# Reading the interface of a minibinder against an Anaerotignum helix-turn-helix protein

The starting design is a 77-residue minibinder that rests its first and third helices, plus part of an acidic loop, against a helix-turn-helix domain-containing protein from Anaerotignum.

Target sequence (possibly a single domain of the protein): MFVFVLLYLAQQEQAHKKVFQKDLEQEFQISKATVSRMLSRMEKKNLVRRKGNGEDARFKWIIMTAYSRKMIPDLKKAEEQLECTVLDGFSKKDKDVLLSCIAKMEHNLLKSNK

Starting binder: VEALKTSAYRNAYRADVLTDKAYNGNVDDDDDDDDADVVAAVAGLSPAELLEKARQLSITAAILYLLYRIAKRLQSQ

Predicted structure:
């Protein structure tokens, strides 16, 4: 779970967006209490911290630490390399079929009401 | 493709819950509805059984996230 949170924080930071606790609730589809507990655990592991210049503590935003920021380039490179490797040798027609198959898998997930 | 990403997040969260239960031995009363169904489904499992189930959920989450990333990559071409 923490890796997904870090990748989301990196994506939003690159887009020049601040990430508040409510944004994590919406992105990850989890309650306020769960996000608060998760953020506390991540802070203890030195993965994130809260920032806010003179603002109410309820309006602090979440940022990566220097420790976790160093992980992001390697994580992104590994992710892209894996995607390229698994798609090697696929024709355009093969990729179209694959995308259709993935869409069907998503439809099945939605039908399960989960 | 958003449902794939959401399902990956849910499986990763559930894996974290089971790992925490395996090491801490109980679920605190401050838990909300997000993990109640997972805790009920694993009642009575040993720490080793909890960790194996957490591993399976983590693998499922990785697969779903990879499928999400592949779909996003193909849609951008």

The binder's N-terminal backbone hydrogen-bonds to target Glu106, and helix 1 continues past target Met1, Phe4, Glu27 and Phe28. The acidic loop reaches target Ser31 and Thr34. Helix 3 pairs arginines with target Glu79 and Glu83, then ends on a hydrophobic patch around target Leu98, Leu99 and Ile102.

All structures and binding effects here are computed rather than measured. Each candidate is built from the best design so far, the incumbent, and compared with it.

## Helix 1 and the adjoining loop

The first candidate is D20R, at a helix 1 aspartate with no steady target contact. With D20R in place, the binder is predicted to bind better, and this becomes the incumbent. Arg20 lies against target Arg41 despite their like charges, while binder Asp16 gains a salt bridge to that same arginine. The benefit may come from the added packing, or indirectly from Asp16.

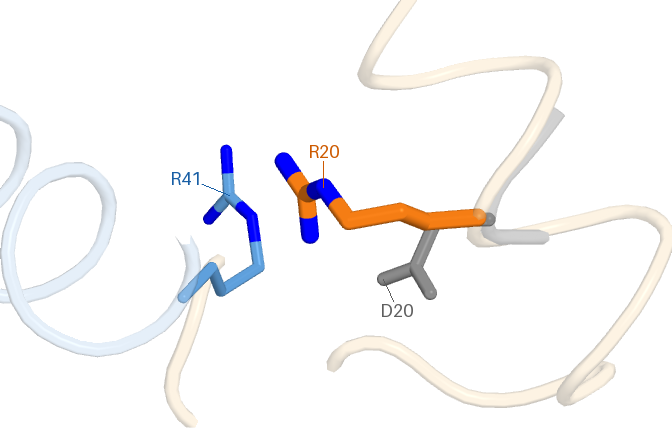
D20R beside target Arg41, with the old side chain in gray, the new one in orange and target residues in blue. The close-ups each come from a single predicted structure, whose polar contacts are dashed; the text counts only contacts that most of the models share.

D29Q changes a loop aspartate that also lacks a steady partner. In this binder, it leaves predicted binding about the same and is not kept. Gln29 only grazes target Arg37, probably too lightly to matter.

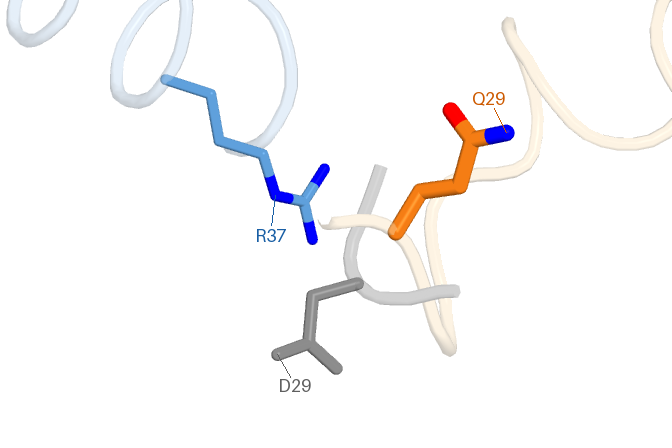
D29Q near target Arg37.

A12L enlarges a helix 1 alanine nestled against target Met1 and Phe4. It seems to hurt modelled binding badly and is dropped. No reliable pose emerges, so there are no new contacts to read, but the space may simply be too tight for leucine.

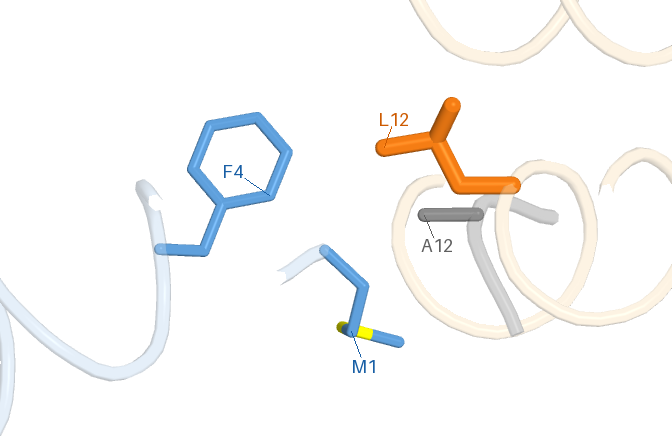
A12L with target Met1 and Phe4.

A3V alters an alanine that touches target Glu106 and Leu110 and hydrogen-bonds to Glu106 through its backbone. All told, the variant is predicted to bind much as before, so the incumbent stands. Val3 keeps those contacts and adds target Leu109. The backbone bond, available to either residue, may be what counts here.

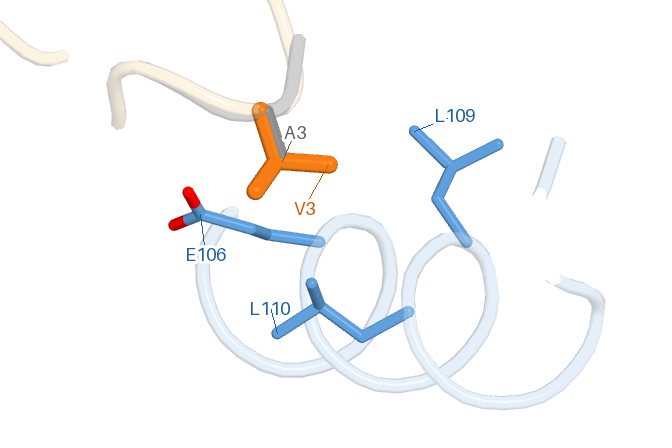
A3V with target Glu106, Leu109 and Leu110.

K5L replaces the lysine that forms a salt bridge with target Glu27. After K5L, the binder is expected to lose affinity, and Lys5 stays. Leucine scarcely reaches Glu27 and cannot offset its charge. New packing between binder Tyr65 and target Glu79 apparently fails to make up for the lost pair.

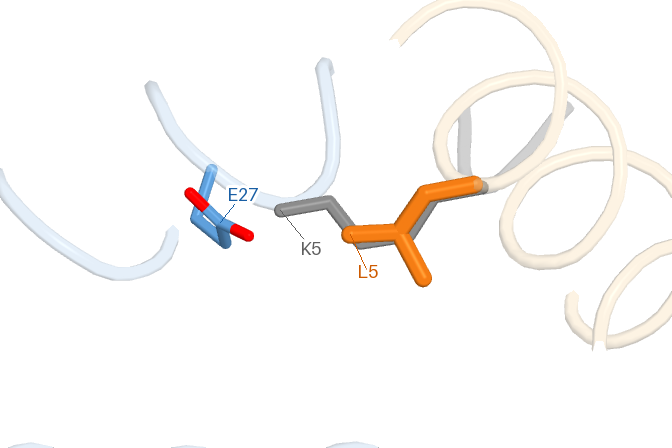
K5L beside target Glu27.

## Across both helices and the acidic loop

Q75N shortens a glutamine that leans on target Leu99 at the end of helix 3. If Q75N is applied, computed binding goes down, so it is set aside. Asn75 still meets Leu99, and binder Asp32 gains contact with target Arg37, but binder Ile70 and Leu74 lose target Val86 and Leu98, respectively. This suggests the helix end sits less snugly.

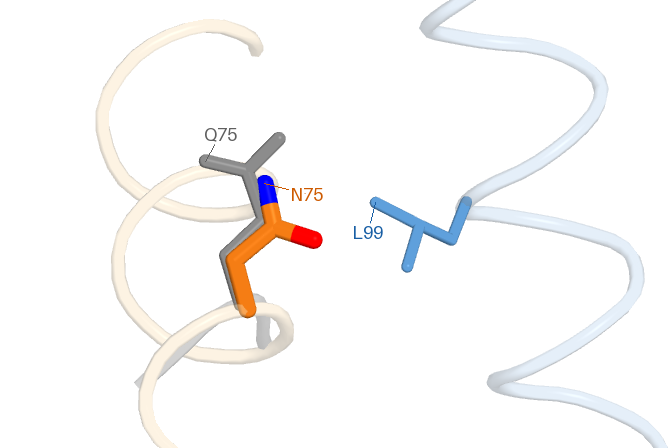
Q75N beside target Leu99.

The next candidate combines A8R, A12S and R73L. In the incumbent, Ala8 brushes target Phe4, Ala12 sits against target Met1 and Phe4, and Arg73 pairs with target Glu83. With all three in place, the binder is predicted to bind far worse, and none is kept. The pose is too uncertain to interpret. Crowding near Phe4, a hydroxyl in a nonpolar spot and a lost salt bridge are all plausible causes that this candidate cannot separate.

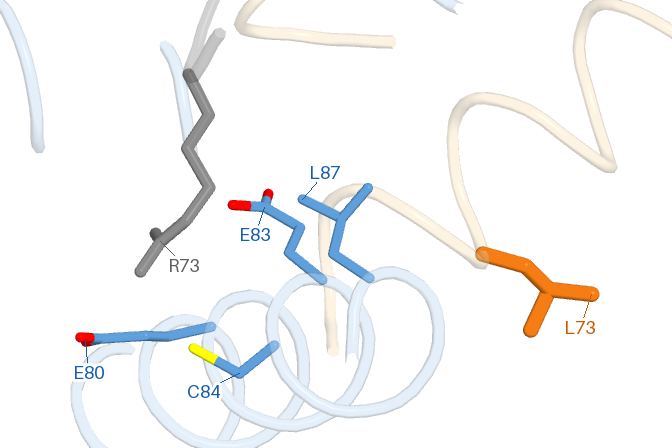
R73L with target Glu80, Glu83, Cys84 and Leu87, the variant superimposed on the earlier design's pose.

D30E lengthens a loop aspartate that holds target Arg37 through packing, a salt bridge and a backbone hydrogen bond. In this binder, D30E hardly alters predicted binding, and Asp30 remains. Glu30 only skims target Ala33 and Arg37, but binder Asp35 picks up a salt bridge to Arg37. The loop's acids seem able to cover for one another.

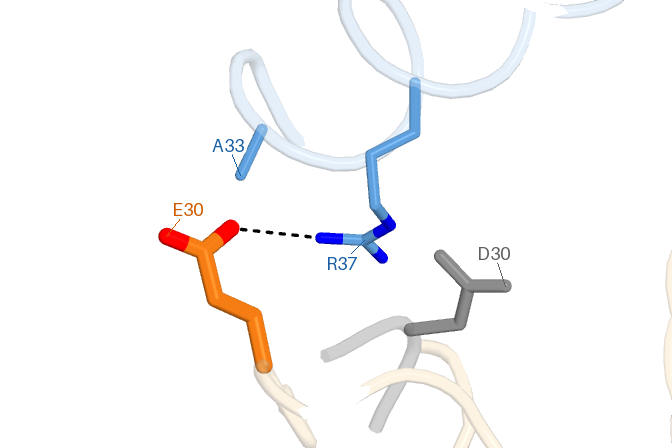
D30E with target Ala33 and Arg37, the old binder superimposed on the new pose.

L66M swaps the helix 3 leucine resting on target Leu82. It seems binding-neutral in the prediction and is not carried forward. Met66 covers the same residue, although binder Ile70 loses target Val86. A flexible hydrophobic side chain of similar size apparently does the same job.

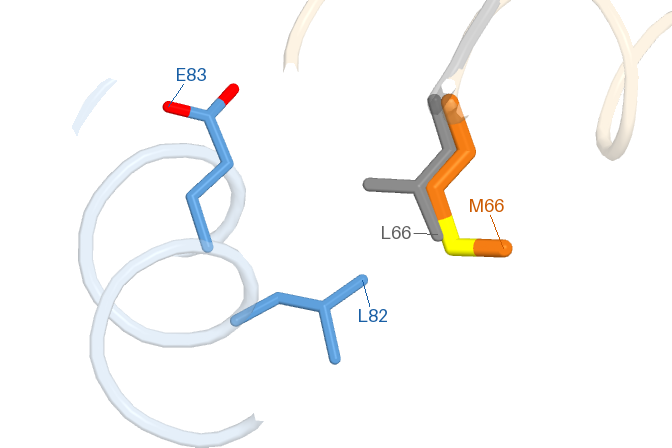
L66M with target Leu82 and Glu83.

R20I, A61F and L66I come together. Beforehand, Arg20 lies against target Arg41, Ala61 just reaches target Phe4, and Leu66 rests on target Leu82. All told, this variant is predicted to bind far more weakly and is discarded. Without a dependable pose, no one mutation can be blamed. Losing Arg20, adding bulk beside Phe4 or putting a beta-branched residue into helix 3 could each contribute.

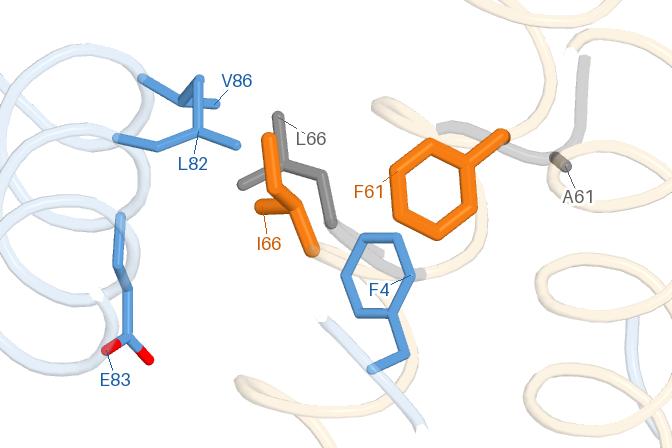
L66I and A61F with target Phe4, Leu82, Glu83 and Val86.

D34Q changes a loop aspartate that touches target Ile30 and hydrogen-bonds to target Ser31 and Thr34. After D34Q, expected affinity is about level with the incumbent, which stays. Gln34 keeps Ile30 and bonds to the backbone of target Gln29 instead, while binder Asp32 loses a salt bridge to target Arg37. The loop appears to have several comparable arrangements.

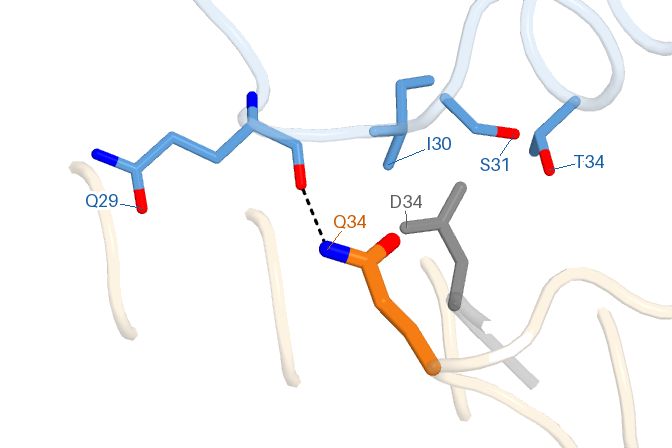
D34Q with target Gln29, Ile30, Ser31 and Thr34.

## The middle of helix 3 and the loop's edge

Y65R replaces a helix 3 tyrosine that lies against target Phe4. If Y65R is applied, predicted binding goes up, making D20R plus Y65R the incumbent. Arg65 retains Phe4 and forms a salt bridge with target Glu79. Elsewhere, binder Asp35 pairs with target Arg37 and binder Ile70 leaves target Val86. Arginine likely suits this spot because its hydrocarbon stem can cover a ring while its charged tip reaches an acid.

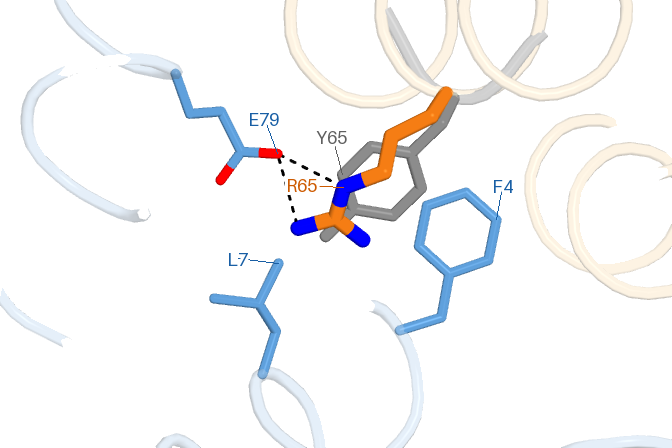
Y65R with target Phe4, Leu7 and Glu79.

R65I exchanges that arginine, with its contacts to target Phe4 and Glu79, for isoleucine. With R65I in place, the binder is predicted to bind far worse, so Arg65 stays. Ile65 still touches Phe4, and binder Leu67 gains target Met105, but the salt bridge is gone. Hydrophobic contact alone seems a poor substitute.

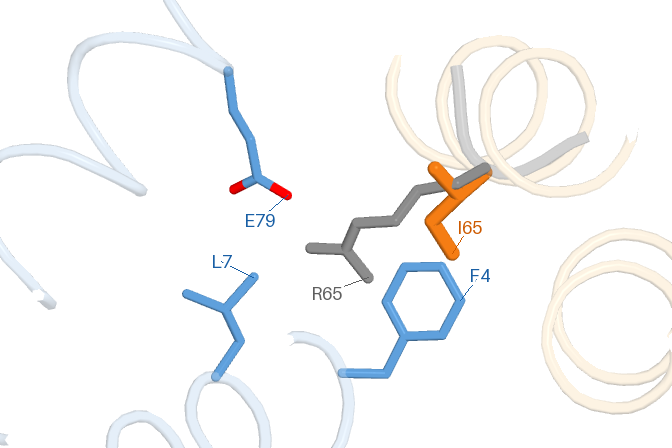
R65I with target Phe4, Leu7 and Glu79.

D34Y returns to the loop aspartate contacting target Ile30, Ser31 and Thr34. In this binder, it makes little difference to computed binding and is not adopted. Tyr34 finds no steady partner and binder Asp35 loses its salt bridge, while binder Arg10 gains a hydrogen bond to the backbone of target Lys114. Together with D34Q, this suggests that Asp34's contacts are replaceable.

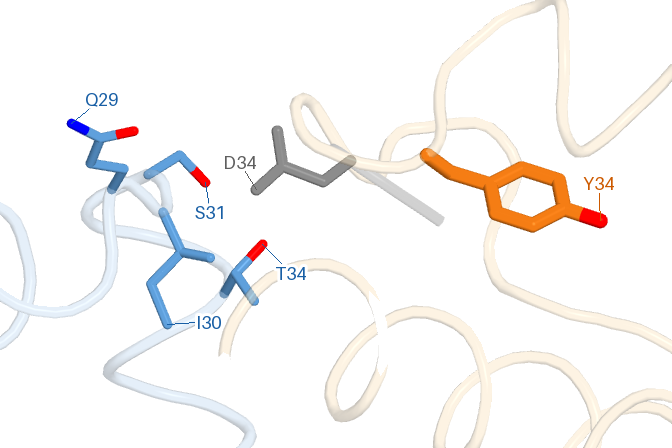
D34Y with target Gln29, Ile30, Ser31 and Thr34.

R69T changes the helix 3 arginine that forms salt bridges with target Glu79 and Glu83. It seems to hurt predicted binding severely and is rejected. Thr69 manages only a hydrogen bond to Glu83. Hydrophobic contacts also shuffle, with binder Ile70, for example, trading target Ile102 for Leu87. The likely problem is that a short, neutral side chain cannot span the two acids or balance their charge.

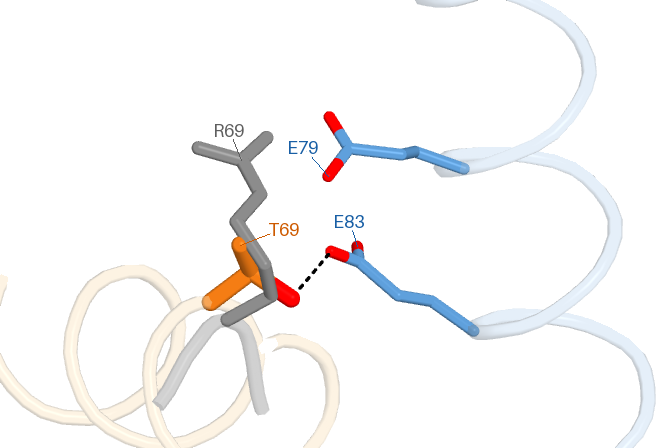
R69T with target Glu79 and Glu83.

## The patches around target Leu99, Phe4 and Met1

L74F enlarges the leucine seated among target Lys95, Leu98 and Leu99. All told, the variant is modelled to bind much more weakly, and Leu74 stays. Phe74 keeps Lys95 and Leu99 but misses Leu98. Binder Gln75 also comes off Leu99, though binder Ile70 gains target Leu87. The rigid ring probably fits this patch less well than leucine does.

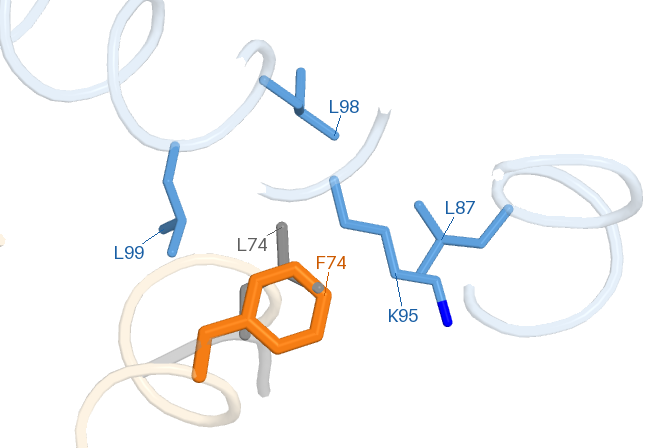
L74F with target Leu87, Lys95, Leu98 and Leu99.

Q75L changes the neighbouring glutamine, which leans on target Leu99. After Q75L, predicted affinity roughly matches the incumbent's, so the glutamine remains. Leu75 keeps the same contact. Since leucine is tolerated where asparagine is not, this position may depend more on nonpolar surface than on an amide.

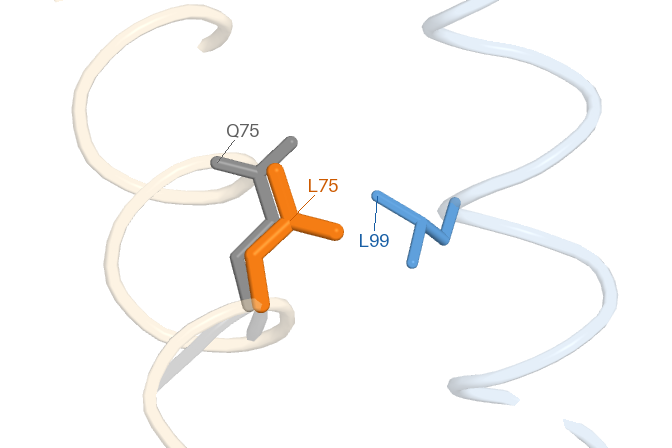
Q75L beside target Leu99.

R65L puts leucine in place of the arginine that covers target Phe4 and pairs with target Glu79. If R65L is applied, computed binding falls sharply, and the incumbent holds. There is no trustworthy pose to inspect, but the result echoes R65I and supports a role for the positive charge.

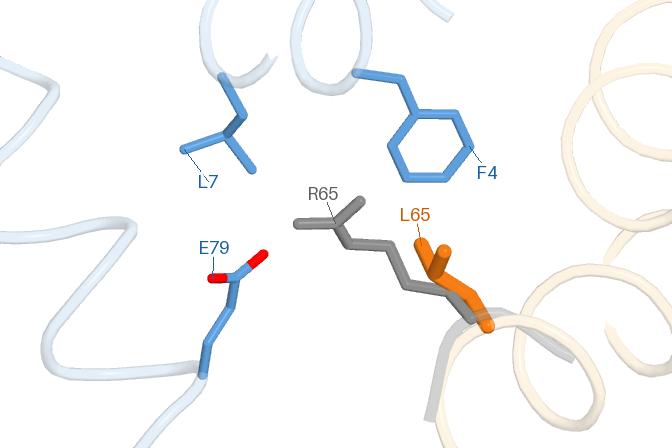
R65L with target Phe4, Leu7 and Glu79.

Y13F, D32Y and D33E arrive as one candidate. In the incumbent, Tyr13 of helix 1 touches target Met1, Ile30 and Thr34. In the loop, Asp32 grazes target Ser31 and Ala33, and Asp33 has no steady contact. With these mutations in place, the binder is predicted to bind better, and all three are kept.

Phe13 retains Met1 and Thr34, while neither Tyr32 nor Glu33 settles on the target. Binder Asp28 gains a salt bridge to target Arg37, binder Arg10 bonds to the backbone of target Lys114, and binder Asp34 loses contacts with target Ile30, Ser31 and Thr34. A rearranged loop may be responsible, but the contacts offer no clear explanation and no single mutation can take the credit.

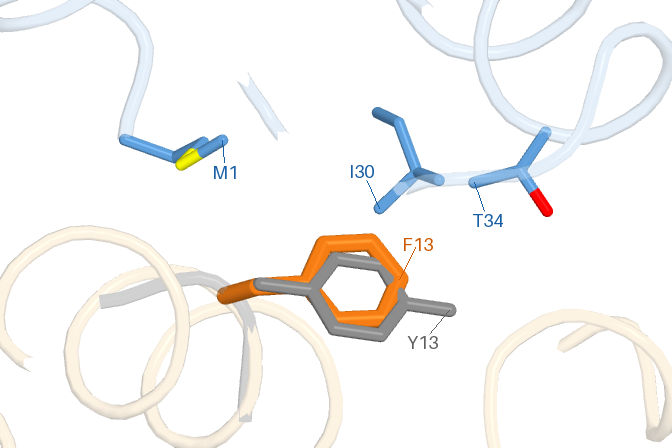
Y13F with target Met1, Ile30 and Thr34.

## The interface as a whole

The best design overall carries Y13F, D20R, D32Y, D33E and Y65R. It is predicted to bind far better than the starting design, and its interface is modelled with confidence.

Final binder: VEALKTSAYRNAFRADVLTRKAYNGNVDDDDYEDDADVVAAVAGLSPAELLEKARQLSITAAILRLLYRIAKRLQSQ

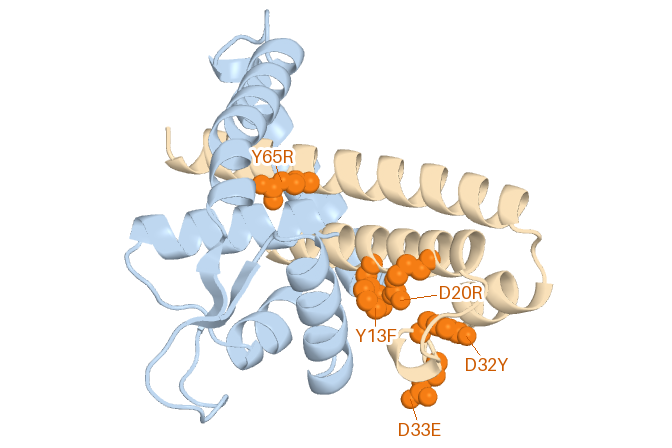
The whole final complex, with the target in pale blue, the binder in pale orange and side chains that differ from the start as orange spheres.

The predictions favor long, positively charged side chains facing this target's acids. Binder Arg65 and Arg69 at target Glu79 and Glu83 have the clearest support, followed by binder Lys5 at target Glu27. Binder Arg73 also pairs with Glu83, though it is never changed alone.

At the hydrophobic patches, they favor a close fit: a small alanine at binder position 12 against target Met1 and Phe4, leucine at 74 against target Leu98 and Leu99, leucine or methionine at 66, and glutamine or leucine at 75. The binder's Tyr9, Ile70 and N-terminal backbone also sit in the interface, but their contributions are not isolated.

Near target Arg41, the predictions prefer arginine to aspartate at binder position 20, with Asp16 supplying the opposite charge. The binder's loop seems to benefit from an acid within reach of target Arg37, though it may matter little which one, and its single substitutions are all about neutral. Binder Phe13, Tyr32 and Glu33 are supported only as a set.

The changes to avoid, on these predictions, are trading the charge at binder positions 5, 65 or 69 for a shorter neutral side chain, adding bulk at 12, placing an aromatic ring at 74, and using asparagine at 75.